# Reading substitutions in a nanobody against a Giardia LSM protein

The target is an LSM domain-containing protein from Giardia intestinalis: MIDATAWLGMELCVHTKKGDVLTGTLLAMEQNGSMILFHVSQQVNTHGNADLEEMLPIKRPSIYINRSDIERILALALPGEVSRPNENVIM

The starting binder is a nanobody of 116 residues: EVQLVESGGGLVQPGRSLTLSCAASGFTSSNIIMGWYRQAPGKQRELVAAIYGSRIYYADSVKGRFTISRDNAKNSIYLQMNSLRPEDTALYYCAAFDLSELREYWGQGTQVTVSS

Computed backbone of the complex, before any changes:
């Protein structure tokens, strides 16, 4: 069961199967994992081309990402996250 | 099979403390957000605190009073709840979101009641 409302507003870094990297704020997620991001920055897949690696990211107001296009996801910020001093995690 | 097992709930007087624990098992990846939600009768479920790597979130209503922590060796998270108030009374759930599988997992909940 996916409860996308519980995690809305987190910042995600989505790596697509085509090799693009999308960062943005999670606005919505379908039960299958497809999602909408807001305030998107898209780094196009360079395919190893060094000149393309110097390209500026493409900015978009939003993007819809099909679950089938997603390679992996990292969370860059939790919803409402504030910067924290270097605190130790209890081991 | 992924399992989340909460413990540590109970009945306490206002101003006292409790520590909730959540033992996790069965995850096949390390890319997991973990946290605590709570739901009081007649209210919507709300995120109380969450942890992802070094990133931590607290709801405004608990900031400064509650502390989330993670013990990677025990695959567990904790919620230290200090200065408890009657409005903290709720069923507390351990929750996890697996970013690799895009799946959400929930524990069964542990009741915290703060009353005179």
């Amino acid at each position: 069961m996916i409860d996308a409302t519980a995690w809305l507003g987190m910042e995600l870094c989505v790596h697509t199967k085509k090799g693009d990297v999308l960062t943005g704020t999670l606005l919505a997620m379908e039960q299958n994992g497809s999602m909408i991001l807001f305030h998107v920055s898209q780094q196009v897949n360079t395919h190893g081309n060094a000149d393309l690696e110097e390209m500026l990211p493409i900015k978009r107001p939003s993007i819809y990402i099909n679950r089938s296009d997603i390679e992996r996801i990292l969370a860059l910020a939790l919803p409402g996250e504030v910067s924290r001093p270097n605190e130790n995690v209890i081991m | 099979e992924v399992q989340l097992v909460e413990s540590g709930g109970g009945l306490v007087q206002p101003g006292r403390s409790l520590t909730l624990s959540c033992a996790a098992s069965g995850f096949t990846s390390s890319n997991i957000i973990m946290g605590w939600y709570r739901q009081a009768p007649g209210k919507q479920r709300e995120l109380v605190a969450a942890i992802y790597g070094s990133r931590i979130y607290y709801a405004d209503s608990v900031k400064g009073r509650f502390t989330i922590s993670r013990d990677n060796a025990k695959n567990s998270i904790y919620l230290q709840m200090n200065s408890l108030r009657p409005e903290d009374t709720a069923l507390y759930y351990c929750a996890a979101f697996d970013l690799s599988e895009l799946r959400e997992y929930w524990g069964q909940g542990t009741q915290v009641t703060v009353s005179s």

The site centres on a hydrophobic patch of target strands, including Met10, Met29, Met35 and Ile73 through Ala77. It also takes in an N-terminal loop carrying Asp3, Ala6 and Trp7, and another loop carrying Leu78, Gly80 and Glu81. The nanobody meets this surface with its binding loops, CDR1, CDR2 and CDR3, and part of its framework. Residues are numbered sequentially along each chain, without an antibody numbering scheme.

Each step is compared with the parent sequence, meaning the best design up to that point. All structures and outcomes come from computational prediction rather than measurement, so real binding may differ.

## Step 1: E104F

Problem: Is the E104F variant worth pursuing for binding?

Solution: Not for binding, which is predicted to stay about the same. In CDR3, Glu104 lies near the target's Asp3, also negatively charged. Phenylalanine removes that pairing and rests against target Ala4, Trp7 and Met29, while binder Leu99 loses target Leu74. The gains and losses may cancel, and the parent sequence stays.

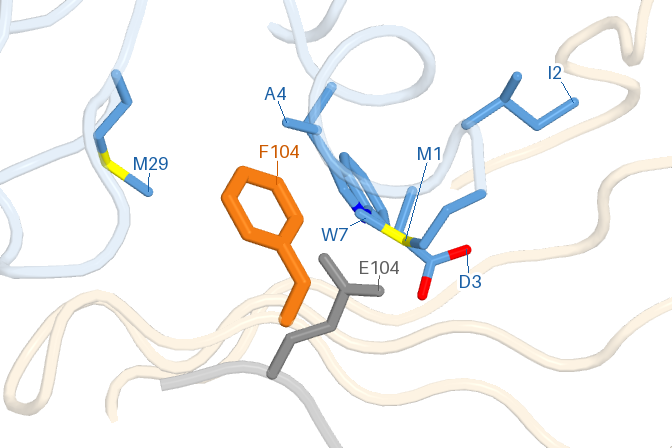
E104F near target Asp3, Ala4, Trp7 and Met29, with the old side chain gray, the new one orange and target residues blue. Throughout, dashed lines are the polar contacts of just the one model drawn; the text goes by what most predictions agree on, which may be fewer bonds.

## Step 2: I33A+F97L

Problem: True or false: compared with the parent sequence, I33A+F97L changes binding very little.

Solution: False; predicted binding improves. Ile33 in CDR1 touches target Trp7, Met10 and Leu78, and Phe97 in CDR3 touches target Trp7, Met10 and Met29. Their smaller replacements keep only Trp7. Binder Tyr52 gains target Leu78, while binder Leu99 loses target Leu74. Less bulk may let the loops settle better, though neither substitution can be credited alone. Both are carried forward.

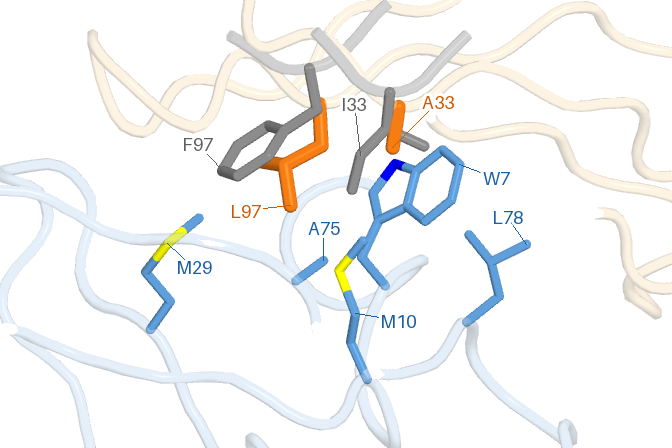
I33A+F97L with target Trp7, Met10, Met29 and Leu78.

## Step 3: Y52W

Problem: Is Y52W expected to be affinity-enhancing or affinity-reducing?

Solution: It is expected to be strongly reducing. Tyr52 in CDR2 hydrogen-bonds to the backbone of target Ala75 and lies against that residue and Leu78. With tryptophan, the binder cannot be placed reliably. The larger ring lacks tyrosine's hydroxyl and may fit poorly along this strand.

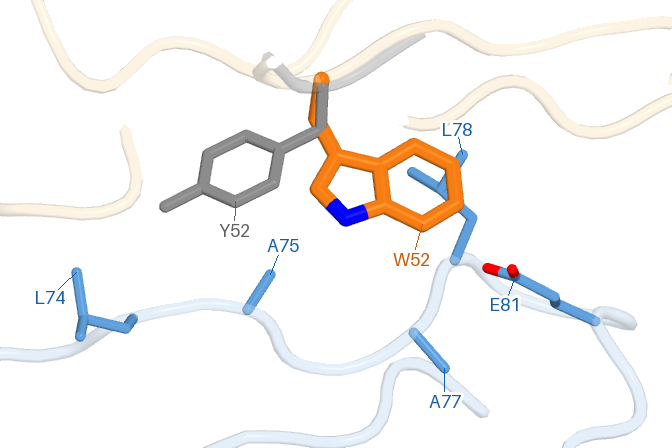
Y52W laid onto the parent sequence's pose, beside target Ala75 and Leu78.

## Step 4: A96F

Problem: What is the expected binding outcome of A96F?

Solution: Probably diminished binding. Position 96 in CDR3 only grazes target Trp7, whether it holds alanine or phenylalanine. Elsewhere, binder Glu104 gains contact with target Ile2 and a hydrogen bond to Trp7. These contacts do not explain the decline.

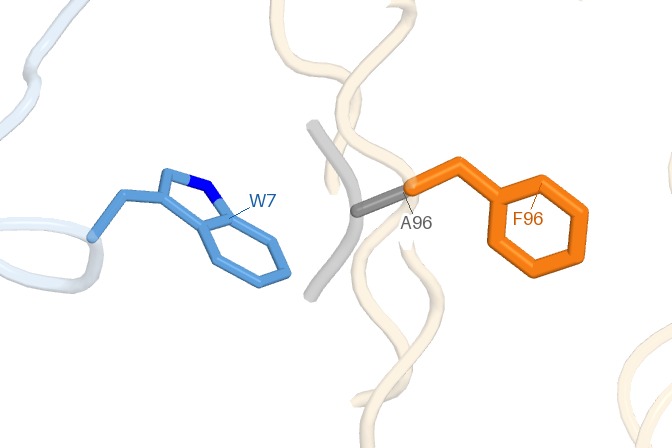
A96F beside target Trp7.

## Step 5: E104M

Problem: Is the E104M variant worth pursuing for binding?

Solution: No, it is predicted to bind far worse. In the current parent sequence, Glu104 sits against target Asp3, Ala6 and Trp7 and hydrogen-bonds to the Ala6 backbone, a different setting from step 1. Methionine yields no dependable complex. It keeps a long side chain but gives up the polar tip, which may suit this setting poorly.

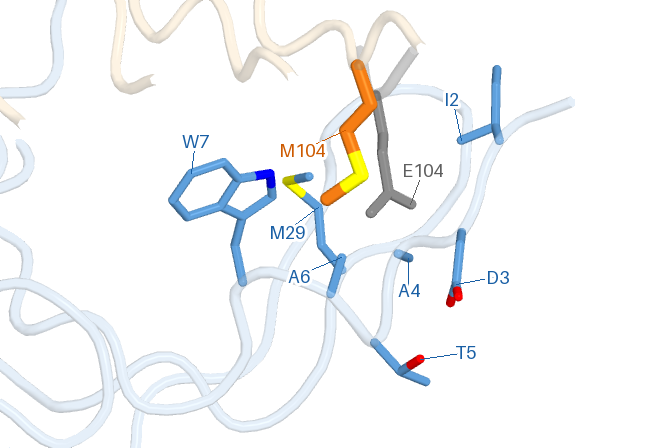
E104M with target Asp3, Ala6, Trp7 and Met29.

## Step 6: E104K

Problem: True or false: E104K makes little difference to how the parent sequence binds.

Solution: False; predicted binding deteriorates sharply. Lysine might seem a natural partner for target Asp3, yet glutamate's contacts with the N-terminal loop give way to an uncertain arrangement. An opposite charge nearby is apparently not enough to make a side chain fit.

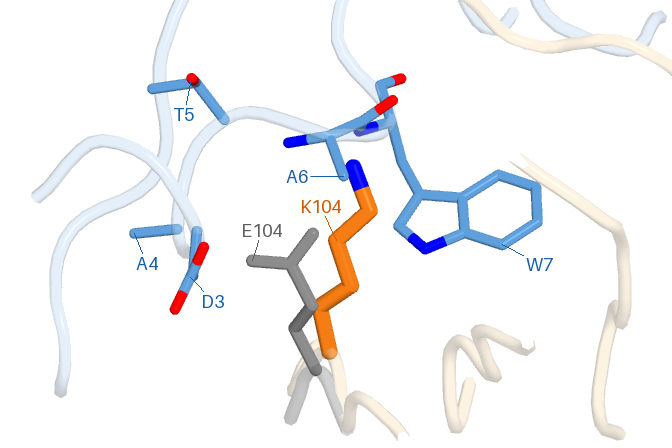
E104K overlaid on the parent sequence's pose, near target Asp3, Ala6 and Trp7.

## Step 7: A33V

Problem: Is A33V expected to enhance or reduce affinity?

Solution: It is expected to reduce it. Valine touches target Trp7, as alanine does, and binder Leu99 gains target Ile73. However, in CDR2, Ala50 loses target Trp7 and Tyr52 loses target Leu78. The branched side chain may hold that neighbouring loop away from the surface.

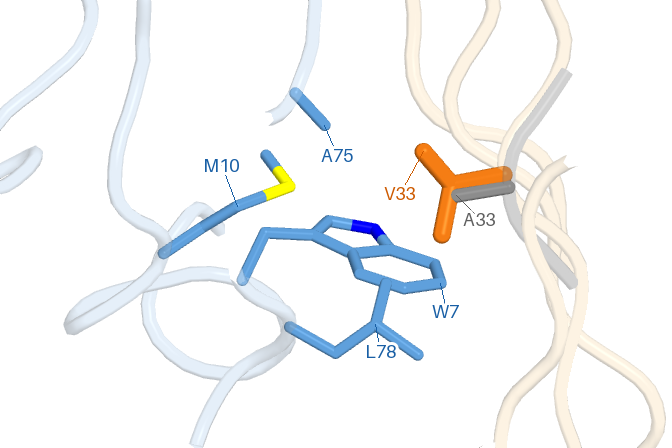
A33V among target Trp7, Met10, Ala75 and Leu78.

## Step 8: E104T

Problem: What is the expected binding outcome of E104T?

Solution: Probably weaker binding. Threonine hydrogen-bonds to target Trp7 but gives up glutamate's packing and its bond to the target's Ala6 backbone. Binder Leu97 gains target Met10, and binder Ala50 loses Trp7. The new interactions seem not to repay the lost ones.

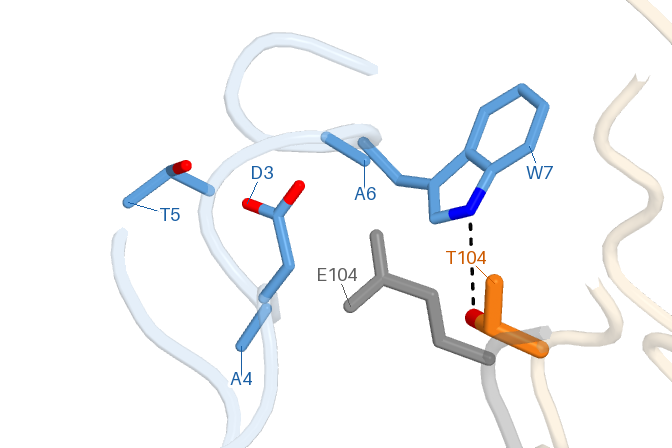
E104T beside target Asp3 through Trp7.

## Step 9: R55N

Problem: Is R55N worth pursuing for binding?

Solution: No, its predicted binding is much worse. Arg55 in CDR2 lies against target Leu76, hydrogen-bonds to its backbone and forms a salt bridge with target Glu81. The asparagine variant has no trustworthy placement. A short, neutral side chain probably cannot serve both the strand and the acidic loop residue.

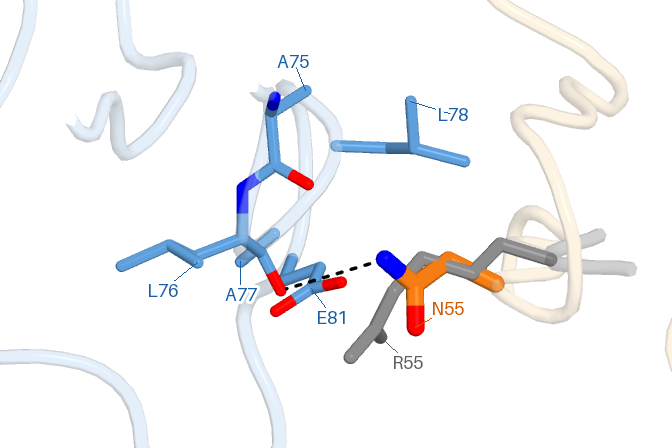
R55N with target Leu76, Leu78 and Glu81.

## Step 10: G35I

Problem: True or false: compared with the parent sequence, G35I changes binding very little.

Solution: False; modelled binding deteriorates greatly. Gly35 in CDR1 only brushes target Trp7, and isoleucine leaves the complex uncertain. Glycine's lack of a side chain may provide room for the target's large indole ring, so a residue with little contact can still matter.

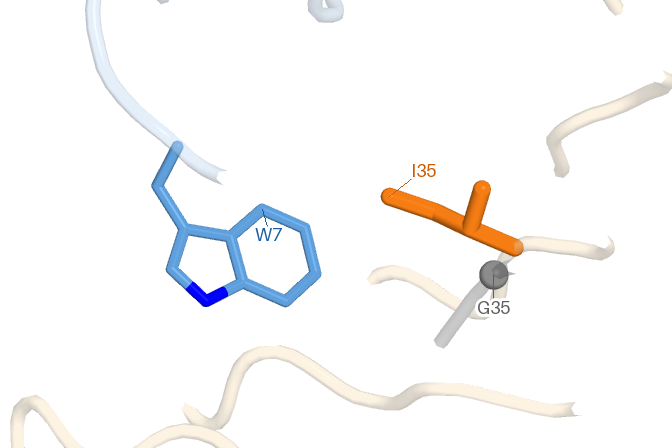
G35I next to target Trp7.

## Step 11: R55E

Problem: Is R55E expected to be affinity-enhancing or affinity-reducing?

Solution: A large reduction is expected, and no convincing complex emerges. Glutamate would put a negative charge where arginine pairs with target Glu81, and it cannot donate arginine's hydrogen bond to the target's Leu76 backbone. Since neutral asparagine also fares badly, losing arginine's interactions may be explanation enough, even without repulsion.

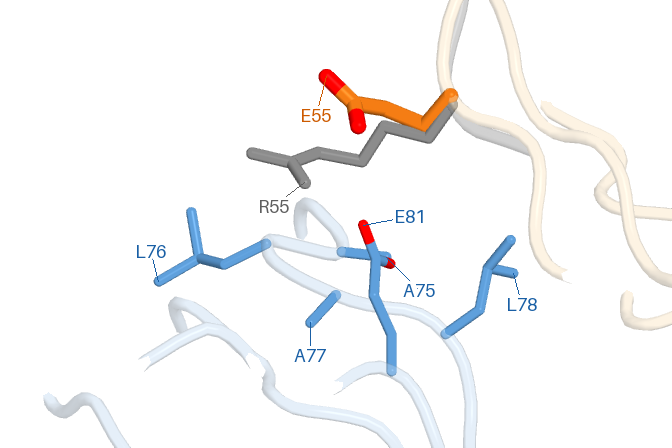
R55E laid onto the parent sequence's pose, near target Leu76 and Glu81.

## Step 12: E104A

Problem: What is the expected binding outcome of E104A?

Solution: Probably improved binding. Alanine trades glutamate's contacts with target Asp3, Ala6 and Trp7 for packing against Ala4. The backbone of binder Ala96 now hydrogen-bonds to target Trp7, and binder Leu97 reaches target Met10, although binder Ala50 loses Trp7.

Threonine brings those last two changes as well, so the Ala4 contact and the backbone bond are likelier sources of the gain. E104A joins the parent sequence.

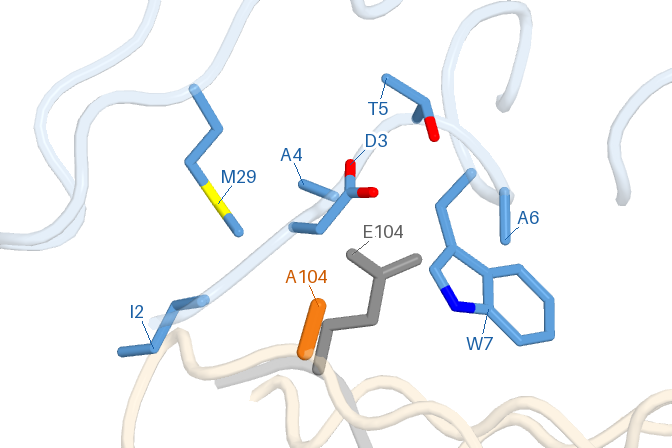
E104A with target Asp3, Ala4, Ala6 and Trp7.

## Step 13: A33L

Problem: Is the A33L variant worth pursuing for binding?

Solution: No, it is predicted to bind far worse. Binder Ala33 rests against target Trp7, whereas leucine gives no reliable binding arrangement. Together with valine's result, this suggests limited room. Shape or surroundings probably matter too, since the starting design accommodates isoleucine here.

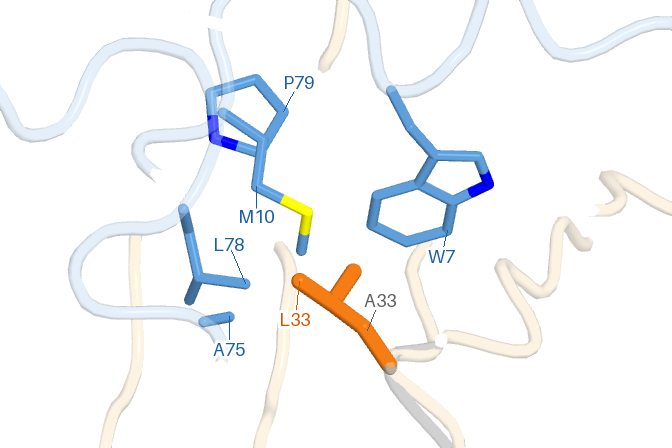
A33L superimposed on the parent sequence's pose, with target Trp7, Met10 and Leu78.

## Step 14: Y57H

Problem: True or false: Y57H leaves the parent sequence's binding nearly unchanged.

Solution: False; predicted binding improves. Histidine at this CDR2 position keeps tyrosine's packing against target Leu78, Gly80 and Glu81 and adds a hydrogen bond to the Gly80 backbone. Glycine leaves its backbone accessible, and the compact ring may bring a nitrogen within easy reach of it. Y57H is carried forward.

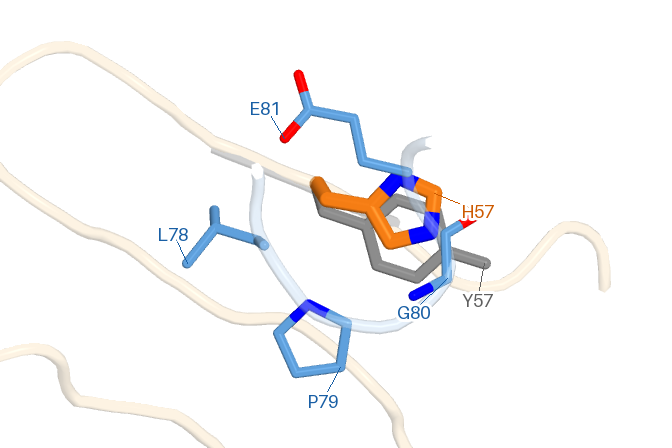
Y57H beside target Leu78, Pro79, Gly80 and Glu81.

## Step 15: N31V+A104W

Problem: Is N31V+A104W expected to enhance or reduce affinity?

Solution: It is expected to reduce it greatly, and the binder's position becomes uncertain. In CDR1, Asn31 hydrogen-bonds to the backbone of target Ile73, which a valine side chain cannot do. Tryptophan adds considerable bulk where binder Ala104 meets target Ala4. Either substitution, or both, could be responsible.

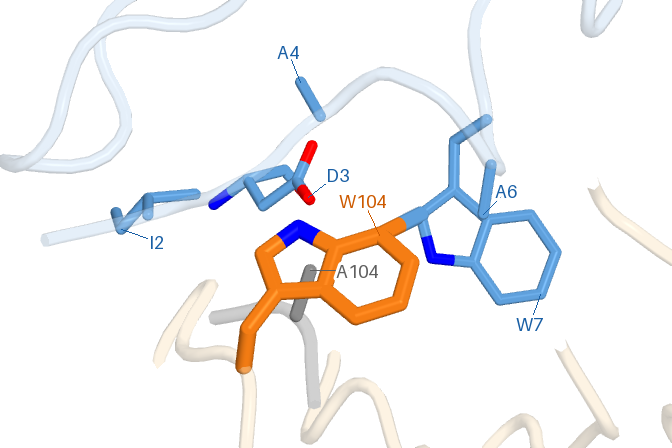
The A104W substitution near target Asp3, Ala4, Ala6 and Trp7.

## Step 16: I51F

Problem: What is the expected binding outcome of I51F?

Solution: Probably much weaker binding. Ile51 in CDR2 makes only glancing contact with target Leu78, which hardly explains why phenylalanine yields no credible complex. One possibility is that the ring disturbs the loop presenting binder Tyr52, Arg55 and His57.

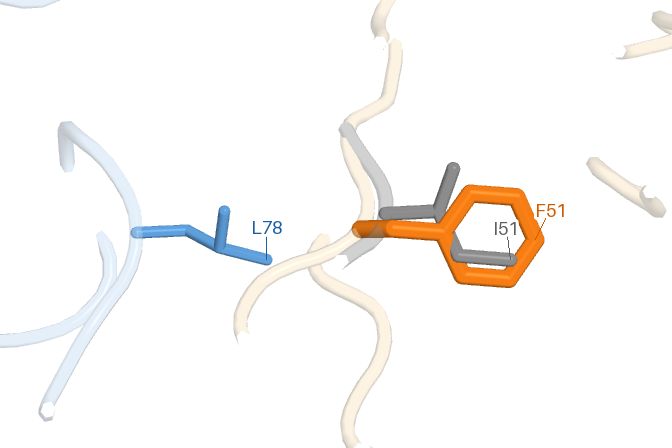
I51F overlaid on the parent sequence's pose, beside target Leu78.

## Step 17: G35L

Problem: Is G35L worth pursuing for binding?

Solution: No, computed binding is far worse. Leucine replaces the binder glycine that skims target Trp7, and as with isoleucine, the nanobody cannot be positioned with confidence. Differently branched side chains give the same result, pointing to added volume or lost backbone freedom as the likely cause.

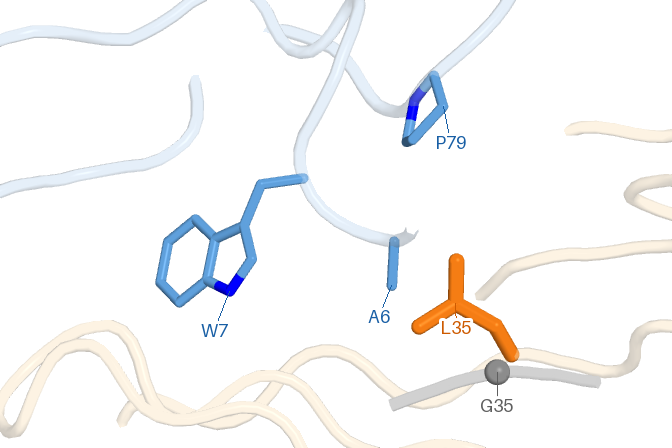
G35L with target Ala6, Trp7 and Pro79.

## Step 18: H57W

Problem: True or false: compared with the parent sequence, H57W changes binding very little.

Solution: False; predicted binding deteriorates. Tryptophan retains histidine's packing against target Leu78, Gly80 and Glu81, along with the Gly80 backbone hydrogen bond. The contacts therefore leave the difference unexplained, though the larger ring may fit less comfortably. The binder keeps His57.

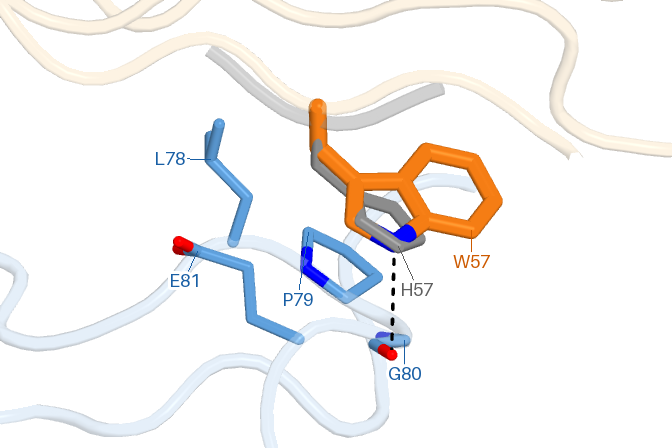
H57W beside target Leu78 through Glu81.

## The resulting design

The best design in the series carries I33A+Y57H+F97L+E104A: EVQLVESGGGLVQPGRSLTLSCAASGFTSSNIAMGWYRQAPGKQRELVAAIYGSRIHYADSVKGRFTISRDNAKNSIYLQMNSLRPEDTALYYCAALDLSELRAYWGQGTQVTVSS

It ranks far above the starting design in predicted binding, and its interface is modelled with moderate confidence.

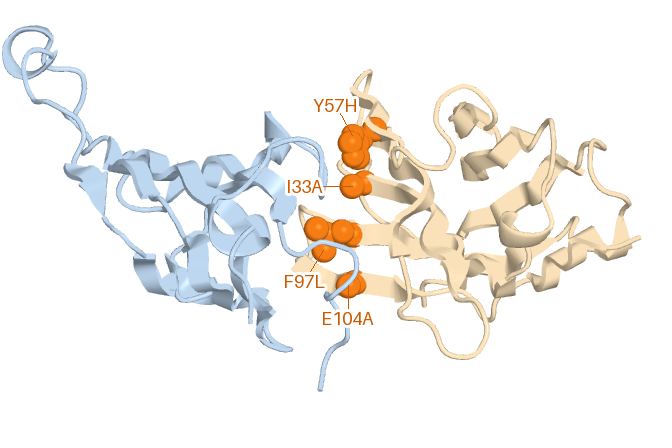
The whole final complex, with the target pale blue, the binder pale orange and side chains that differ from the start as orange spheres.

## What this target wants from a binder

The predictions favor small or moderately sized nonpolar residues around target Trp7. Binder Ala33, Ala95 and Leu97 pack against it, the Ala96 backbone hydrogen-bonds to it, and Gly35 appears to leave it room. Nearby, alanine is the best residue tried at binder position 104. Hydrophobic contact extends across the strands, where binder Leu97 meets target Met10 and Met29, and binder Leu102, never varied, covers the patch around target Met35 and Ile73.

They also favor side chains that hydrogen-bond to the target's backbone. In CDR2, that means Tyr52 for target Ala75, the compact His57 for target Gly80, and the long, positive Arg55 for target Leu76, with its salt bridge to Glu81. Binder Asn31, Tyr37 and Trp106 bond to the backbone of target Ile73, Ala6 and Asp3 respectively, although no step isolates their contributions.

The predictions disfavor larger residues in place of binder Ala33, Gly35, Ile51 and Ala96, tryptophan at 52 or 57, and asparagine or glutamate at 55. With Ala33 and Leu97 present, methionine, lysine and threonine at 104 also fare poorly. Added contacts alone do not ensure better predicted binding, and the favored design pairs space around the target's Trp7 with well-placed polar groups along its backbone.